The binder covered a surface of the crossover junction endodeoxyribonuclease RuvC where β-strands lie beside a helix and its adjoining loop. This surface mixes aliphatic and charged side chains with exposed backbone.

Target sequence: MRVMGVDPGLTRCGLSVVENGRGSQVVALDVDVVRTPSDAPVSKRLLAVSDVVEHWLDAHHPDVMAIERVFSQQNVSTVMGTAQAGGVIALAAARRGIDVHFHTPSEVKAAVTGNGAANKAQVTAMVTRILALQAKPTPADAADALALAICHCWRAPMIARMAEAEALGARHRQAYRAKVAGEVKATR

The starting design was a helical minibinder of 66 residues: MRATNPEVQRIFAGGLGERAKRELRARFSEDDKRELRADLERLAASGRARDVLRLAFLNRVLAAIE

Predicted starting complex, target first:
Amino acid sequence: MRVMGVDPGLTRCGLSVVENGRGSQVVALDVDVVRTPSDAPVSKRLLAVSDVVEHWLDAHHPDVMAIERVFSQQNVSTVMGTAQAGGVIALAAARRGIDVHFHTPSEVKAAVTGNGAANKAQVTAMVTRILALQAKPTPADAADALALAICHCWRAPMIARMAEAEALGARHRQAYRAKVAGEVKATR
Amino acid sequence: MRATNPEVQRIFAGGLGERAKRELRARFSEDDKRELRADLERLAASGRARDVLRLAFLNRVLAAIE
């Protein structure tokens, strides 16, 4: 499975593409950090991020997109920009029929380090090891985007099983309701 | 033959069995290997994330053709 990871933001947007290998192995195919000028209008910054994301979707043809869920209690203006970028990015994937999954920062950290409270250095060190890289990827936003895609590659089998179980349960509930409705209708 | 050539990536993506290694070895001259080693040194100095990914890929290519 090929996963495109997007760590959304107006100032710095991390992009990655990671693919499952054999067993638990993963291979990174691409990574970058998109920057937009802080003095540009928000609409033009969103357009710039959107254009790069669309180019990557068309170049890499990922099976799914993983987006880091916005979760902050401290930086309201930054959270707003991140949420706007996340929405634009999710829409670009949806227009192409590509499923979008969200992951929290703690979930990503837990997946790659075993510690949901890991710091950036710990995440970067584990990403470097997991991907068998010769050096730490810089800037740290690149390592974060890689970690996000790795997280999804490893969590996808569980996510698929949970979705299957929910779909089966929904069909059973619908079949039962239709049966009951038909029985009521027949007694009239 | 340059290691960045898309054909090299296609051969590598098809699995790295002995046939694929022989094909890669046949396409890389001693001059090509010298250029590959120079590219590895340049990329090792960079630290940029995309260059780190390229470094990892090119090291795998070098290992396959030696």

All structures and effects on binding were computed, and are presumably reasonable estimates rather than measurements. Each variant was compared with its parent, the best design up to that point. Residues belong to the binder unless assigned to the target.

## Variant 1: A49L and L55R

Both replacements lay in helix 4, whose contacts were unknown because the starting design could not be placed reliably on the target. They yielded a binder predicted to grip less firmly than the parent. Its placement was also uncertain, leaving the loss unexplained.

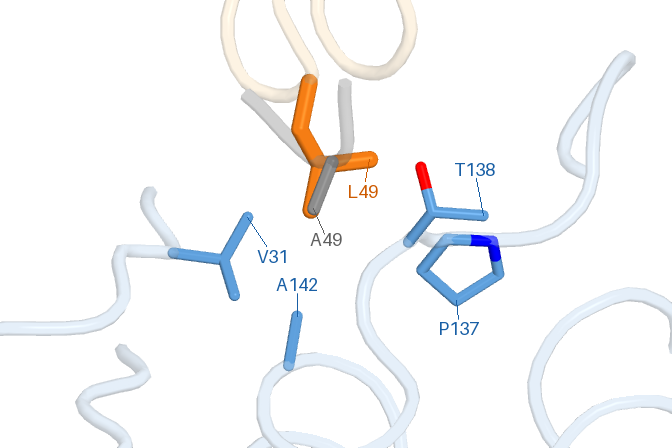
A49L is shown with target V31, P137, T138 and A142, with the old side chain gray, the new one orange and target residues blue. Here and below, any dashes link polar atoms that lie close in one sampled model; the text follows the consensus of the predictions, so the two can differ.

## Variant 2: R48E and A49K

R48E reversed a charge in the loop before helix 4, and A49K added a positive charge beside it. Neither original residue had known partners. The pair appeared to lower predicted affinity, and no dependable interface emerged.

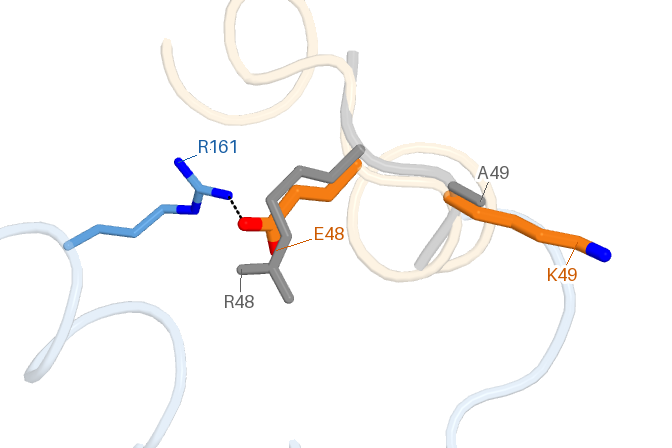
A49K and R48E are shown with target R161, with the parent overlaid on the variant's pose.

## Variant 3: L53F and R60F

Phenylalanine replaced two helix 4 residues whose contacts were undefined. The calculation indicated a probable loss in affinity. The added aromatic surface did not settle the binder in a credible position.

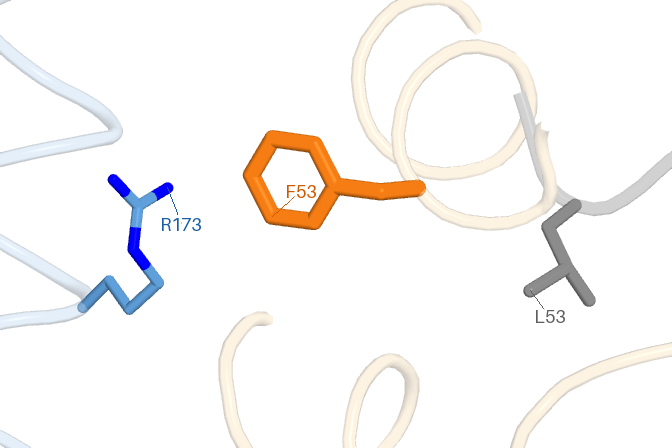
L53F is shown in an overlay with target R173.

## Variant 4: V52N

V52, in helix 4 and without assignable contacts, became a polar asparagine. Against the parent, this was predicted to make a poorer binder. Asparagine's low helix propensity may have contributed, although the complex remained too uncertain to tell.

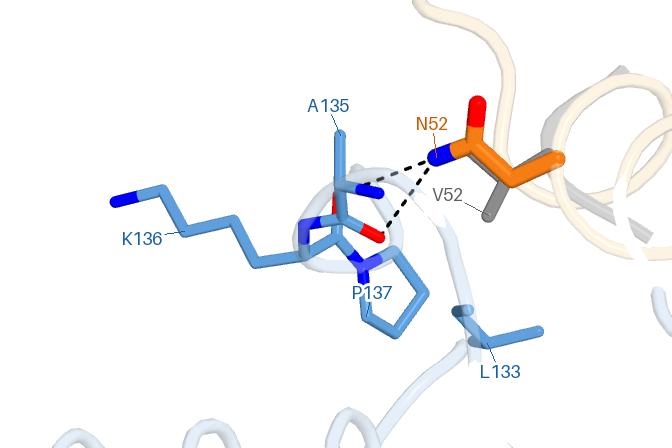
V52N is shown with target L133, A135, K136 and P137.

## Variant 5: V52F and L53D

An aromatic ring and a carboxylate replaced adjacent aliphatic side chains in helix 4, both with unknown partners. The resulting binder was expected to hold the target less firmly than the parent. No trustworthy contacts were available to explain why.

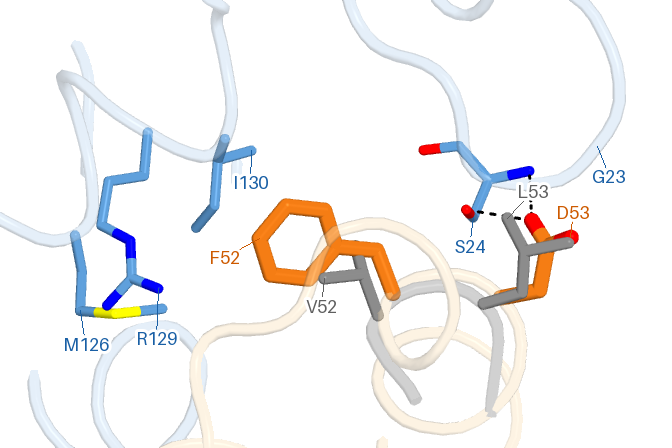
L53D and V52F are shown in an overlay with target G23, S24, M126, R129 and I130.

## Variant 6: R50Y and R60S

Two helix 4 arginines, neither with established contacts, gave way to neutral, hydroxyl-bearing residues. Computed affinity seemed to fall. The binding mode stayed unresolved, so the role of the lost charges could not be judged.

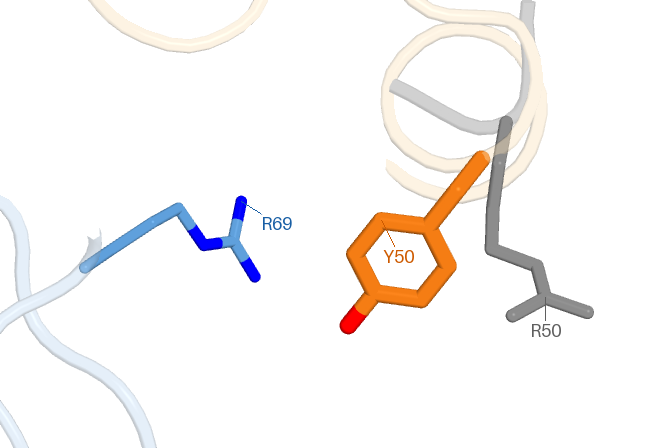
R50Y is shown in an overlay with target R69.

## Variant 7: R48N and R60M

R48 in the loop and R60 in helix 4, their partners undetermined, became asparagine and methionine. The prediction pointed to a likely loss in affinity. Again, the binder had no well-defined position.

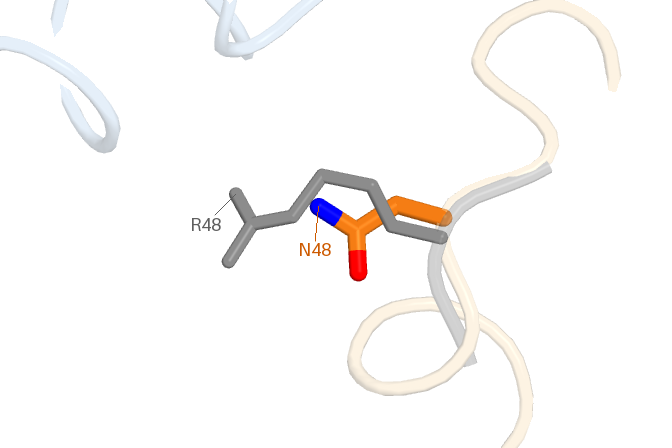
R48N is shown in an overlay, with no target residue near enough to draw.

## Variant 8: A49R

A long, cationic side chain replaced A49 in helix 4, where no contacts could be assigned. The variant was predicted to bind more poorly than the parent and remained uncertainly placed. All three larger residues tried here accompanied losses, perhaps reflecting limited room, but only arginine was tested alone.

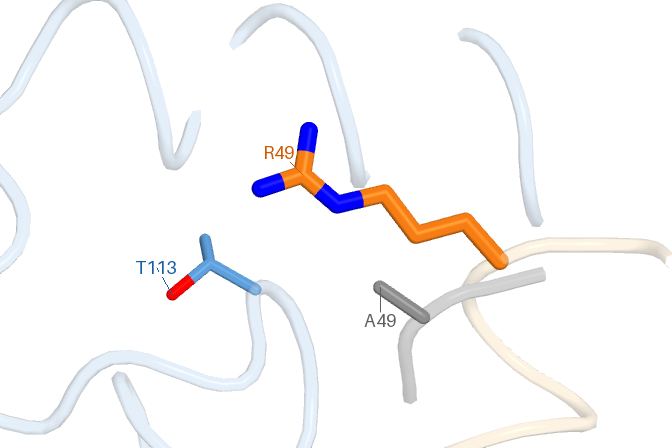
A49R is shown in an overlay with target T113.

## Variant 9: A26R and L53A

A26R added charge to helix 2, while L53A shortened a side chain in helix 4. Neither site had known contacts. Together they gave a binder with a weaker modelled grip than the parent, and no reliable geometry accounted for the difference.

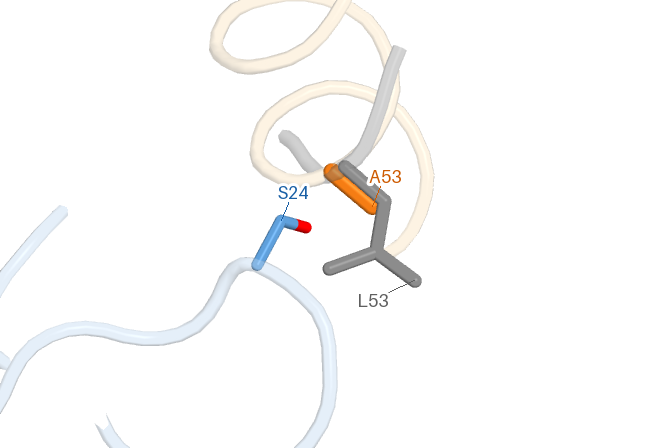
L53A is shown in an overlay with target S24.

## Variant 10: G47W and V52Y

Large aromatic residues replaced G47 in the loop and V52 in helix 4, whose partners were unresolved. This appeared to leave predicted affinity lower. Losing glycine might have strained the loop, but the uncertain complex offered no evidence.

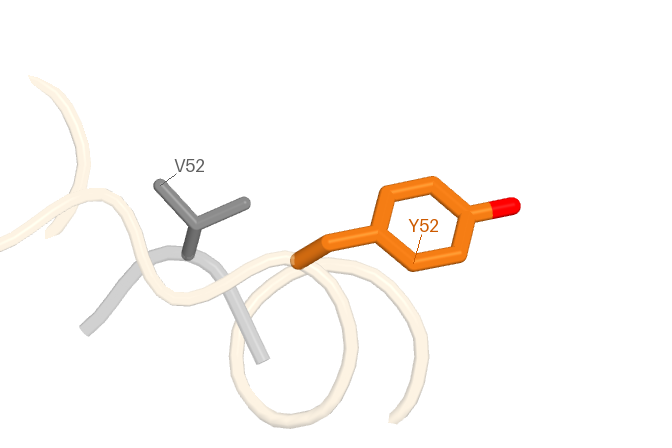
V52Y is shown in an overlay, with no target residue near enough to draw.

## Variant 11: A56T

A56, in helix 4 and without defined contacts, became threonine, gaining a hydroxyl and a methyl group. The calculation indicated a probable large gain in affinity, and the variant became the parent.

The binder now had a credible pose, in which T56 rested against target L133 and Q134 and hydrogen-bonded to the backbone of target Q134. Threonine probably suited this loop because one compact side chain could both meet a nonpolar surface and satisfy an exposed backbone group.

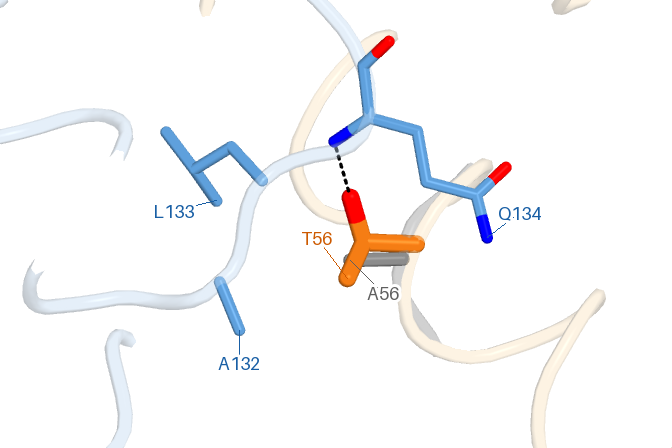
A56T is shown with target A132, L133 and Q134.

## Variant 12: F12V and L53V

Valine replaced F12 in helix 1, which had no persistent target contact, and L53 in helix 4, which lay against target A28, D30, V31 and L133. The pair was predicted to make a better binder and was carried forward.

V53 contacted the continuous run of target A28, L29, D30 and V31, while V12 grazed target Q25 and V27. Q9 gained a hydrogen bond to target R2 and contact with target L29, and A13 reached target E19. In exchange, G47 lost its backbone hydrogen bond with target T138, and A49 and V52 lost contact with target V31 and L133, respectively. The smaller side chains may have let the binder sit closer to the strands, although neither replacement was isolated. Earlier changes at position 53, also paired, lacked T56 and were not directly comparable.

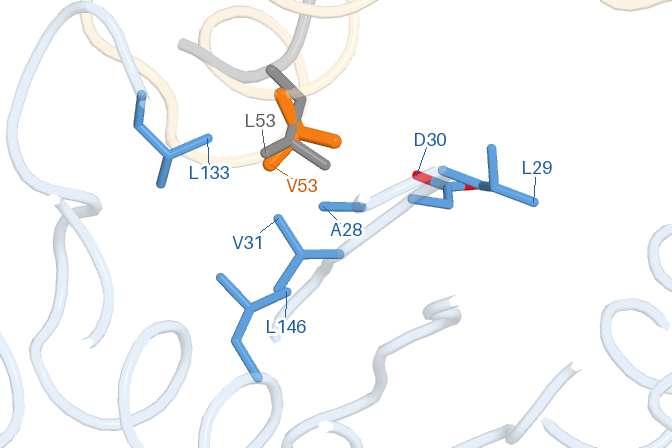
L53V is shown with target A28, L29, D30, V31, L133 and L146.

## Variant 13: A13K

Lysine replaced A13, a helix 1 residue lying against target E19. This yielded a binder predicted to grip far less firmly than the parent, and it was not retained.

K13 kept the contact and formed a salt bridge with target E19, while N59 gained packing against target Q134. However, Q9 lost its interactions with target R2 and L29, and F57 lost contact with target V27. Accommodating the long side chain probably shifted the binder on the strands, costing more than the ion pair returned.

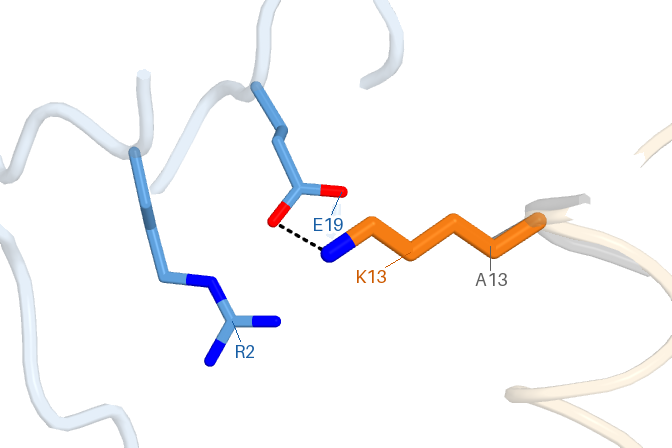
A13K is shown in an overlay with target R2 and E19.

## Variant 14: V12L and L55H

Leucine replaced V12, which brushed target Q25 and V27, and histidine replaced L55, which leaned on target Q134 from helix 4. Modelled affinity seemed lower, so the parent was kept.

H55 hydrogen-bonded to target Q134, and L12 retained only a marginal contact with target V27. The new bond may not have repaid the lost packing, or added bulk at position 12 may have been unfavorable. The two effects could not be separated.

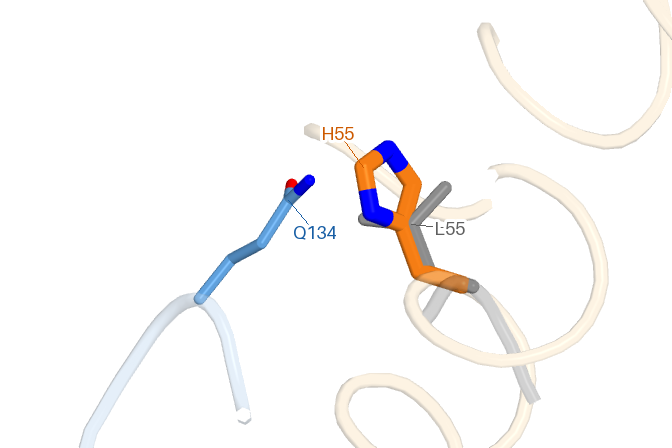
L55H is shown with target Q134.

## Variant 15: R10Y and T56Y

Tyrosine replaced both R10, which skimmed target E19 from helix 1, and T56, which engaged target L133 and the backbone of target Q134. The prediction pointed to a probable large loss in affinity, and the pair was discarded.

The binder could no longer be placed with confidence. Tyrosine's hydroxyl lies much farther from the main chain than threonine's and presumably could not reproduce its hydrogen bond, although R10Y may also have contributed.

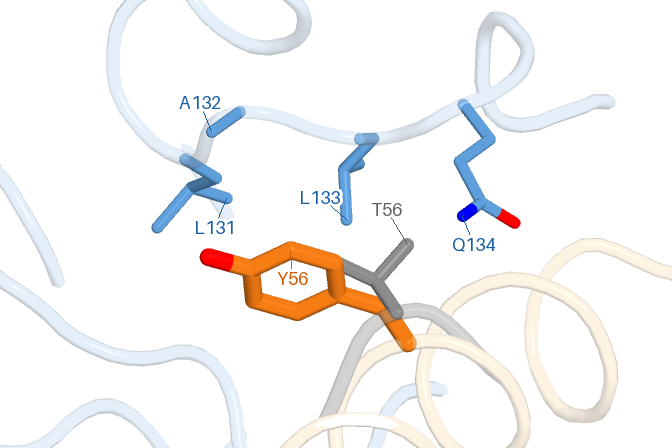
T56Y is shown with target L131, A132, L133 and Q134.

## Variant 16: L36I and L55R

L36 in helix 3, which made no consistent target contact, became isoleucine, and L55, which rested on target Q134, became arginine. The variant was predicted to bind better than the parent and succeeded it.

I36 still lacked a stable target partner, R55 only lightly touched target Q134 and A135, and A13 gained contact with target V27. Arginine may have suited a partly exposed rim, but these small changes did not clearly explain the gain or assign it to either replacement. L55R had accompanied a loss in variant 1, with a different partner and parent.

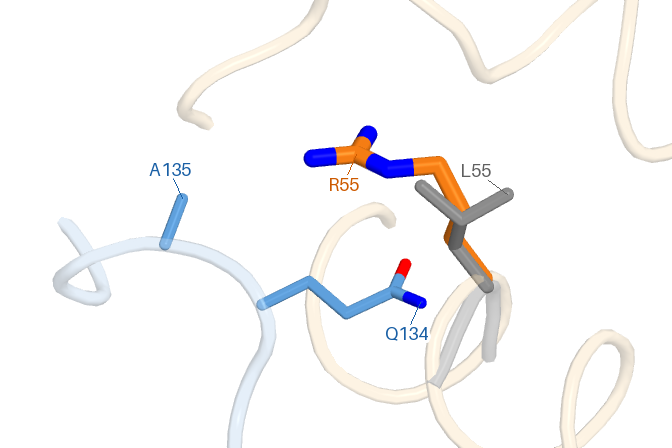
L55R is shown with target Q134 and A135.

## Variant 17: A45R and V52I

Arginine replaced A45, a loop residue without lasting target contact, and isoleucine replaced V52, which met target A135. The resulting binder was expected to grip about as firmly as the parent, which was kept.

R45 found no regular partner, I52 still met target A135, and R50 lost its packing against target D32. The extra carbon at position 52 apparently reached no new target residue.

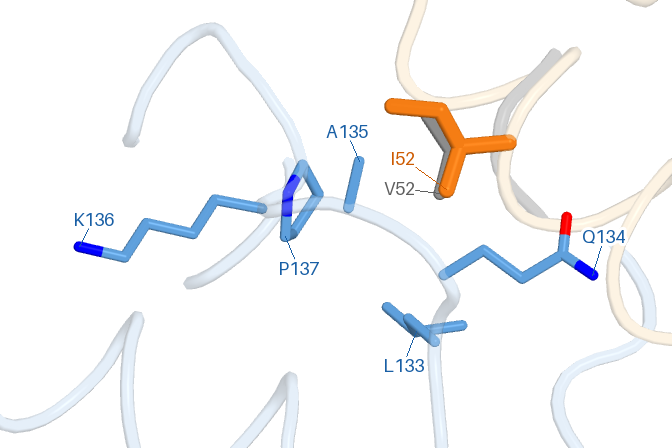
V52I is shown with target L133, Q134, A135, K136 and P137.

## Final design and interface preferences

Variant 16 was the best overall, carrying F12V, L36I, L53V, L55R and A56T. It had a confidently modelled interface and was predicted to bind far better than the starting design.

Final sequence: MRATNPEVQRIVAGGLGERAKRELRARFSEDDKREIRADLERLAASGRARDVVRRTFLNRVLAAIE

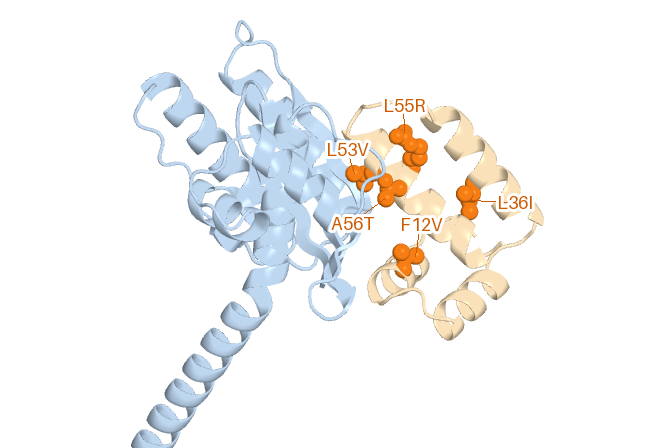
The final complex is shown with the target pale blue, the binder pale orange and side chains that differ from the start as orange spheres.

The predictions favored a helix bridging the target's strand and loop. The clearest preference was for a compact hydrogen-bonding residue at position 56, where threonine joined target L133 and the backbone of target Q134. Hydrophobic V53 and F57 covered target V27 to V31, V52 met target A135, and cationic R50 formed salt bridges with target D30 and D32. Small G47 and A49 offered backbone hydrogen bonds to target T138, while polar N59 and R60 bonded to target Q134 and the backbone of target L131, respectively. From helix 1, Q9 and the G14 backbone bonded to target R2 and R22, respectively, and A13 fitted against target E19 and V27. Most of these roles were inferred from the final structure rather than tested singly.

The predictions disfavored lysine at position 13, even with its salt bridge, and paired replacements suggested avoiding bulk at positions 12, 53 and 56. Close fit appeared to matter more than an added polar interaction that displaced existing packing.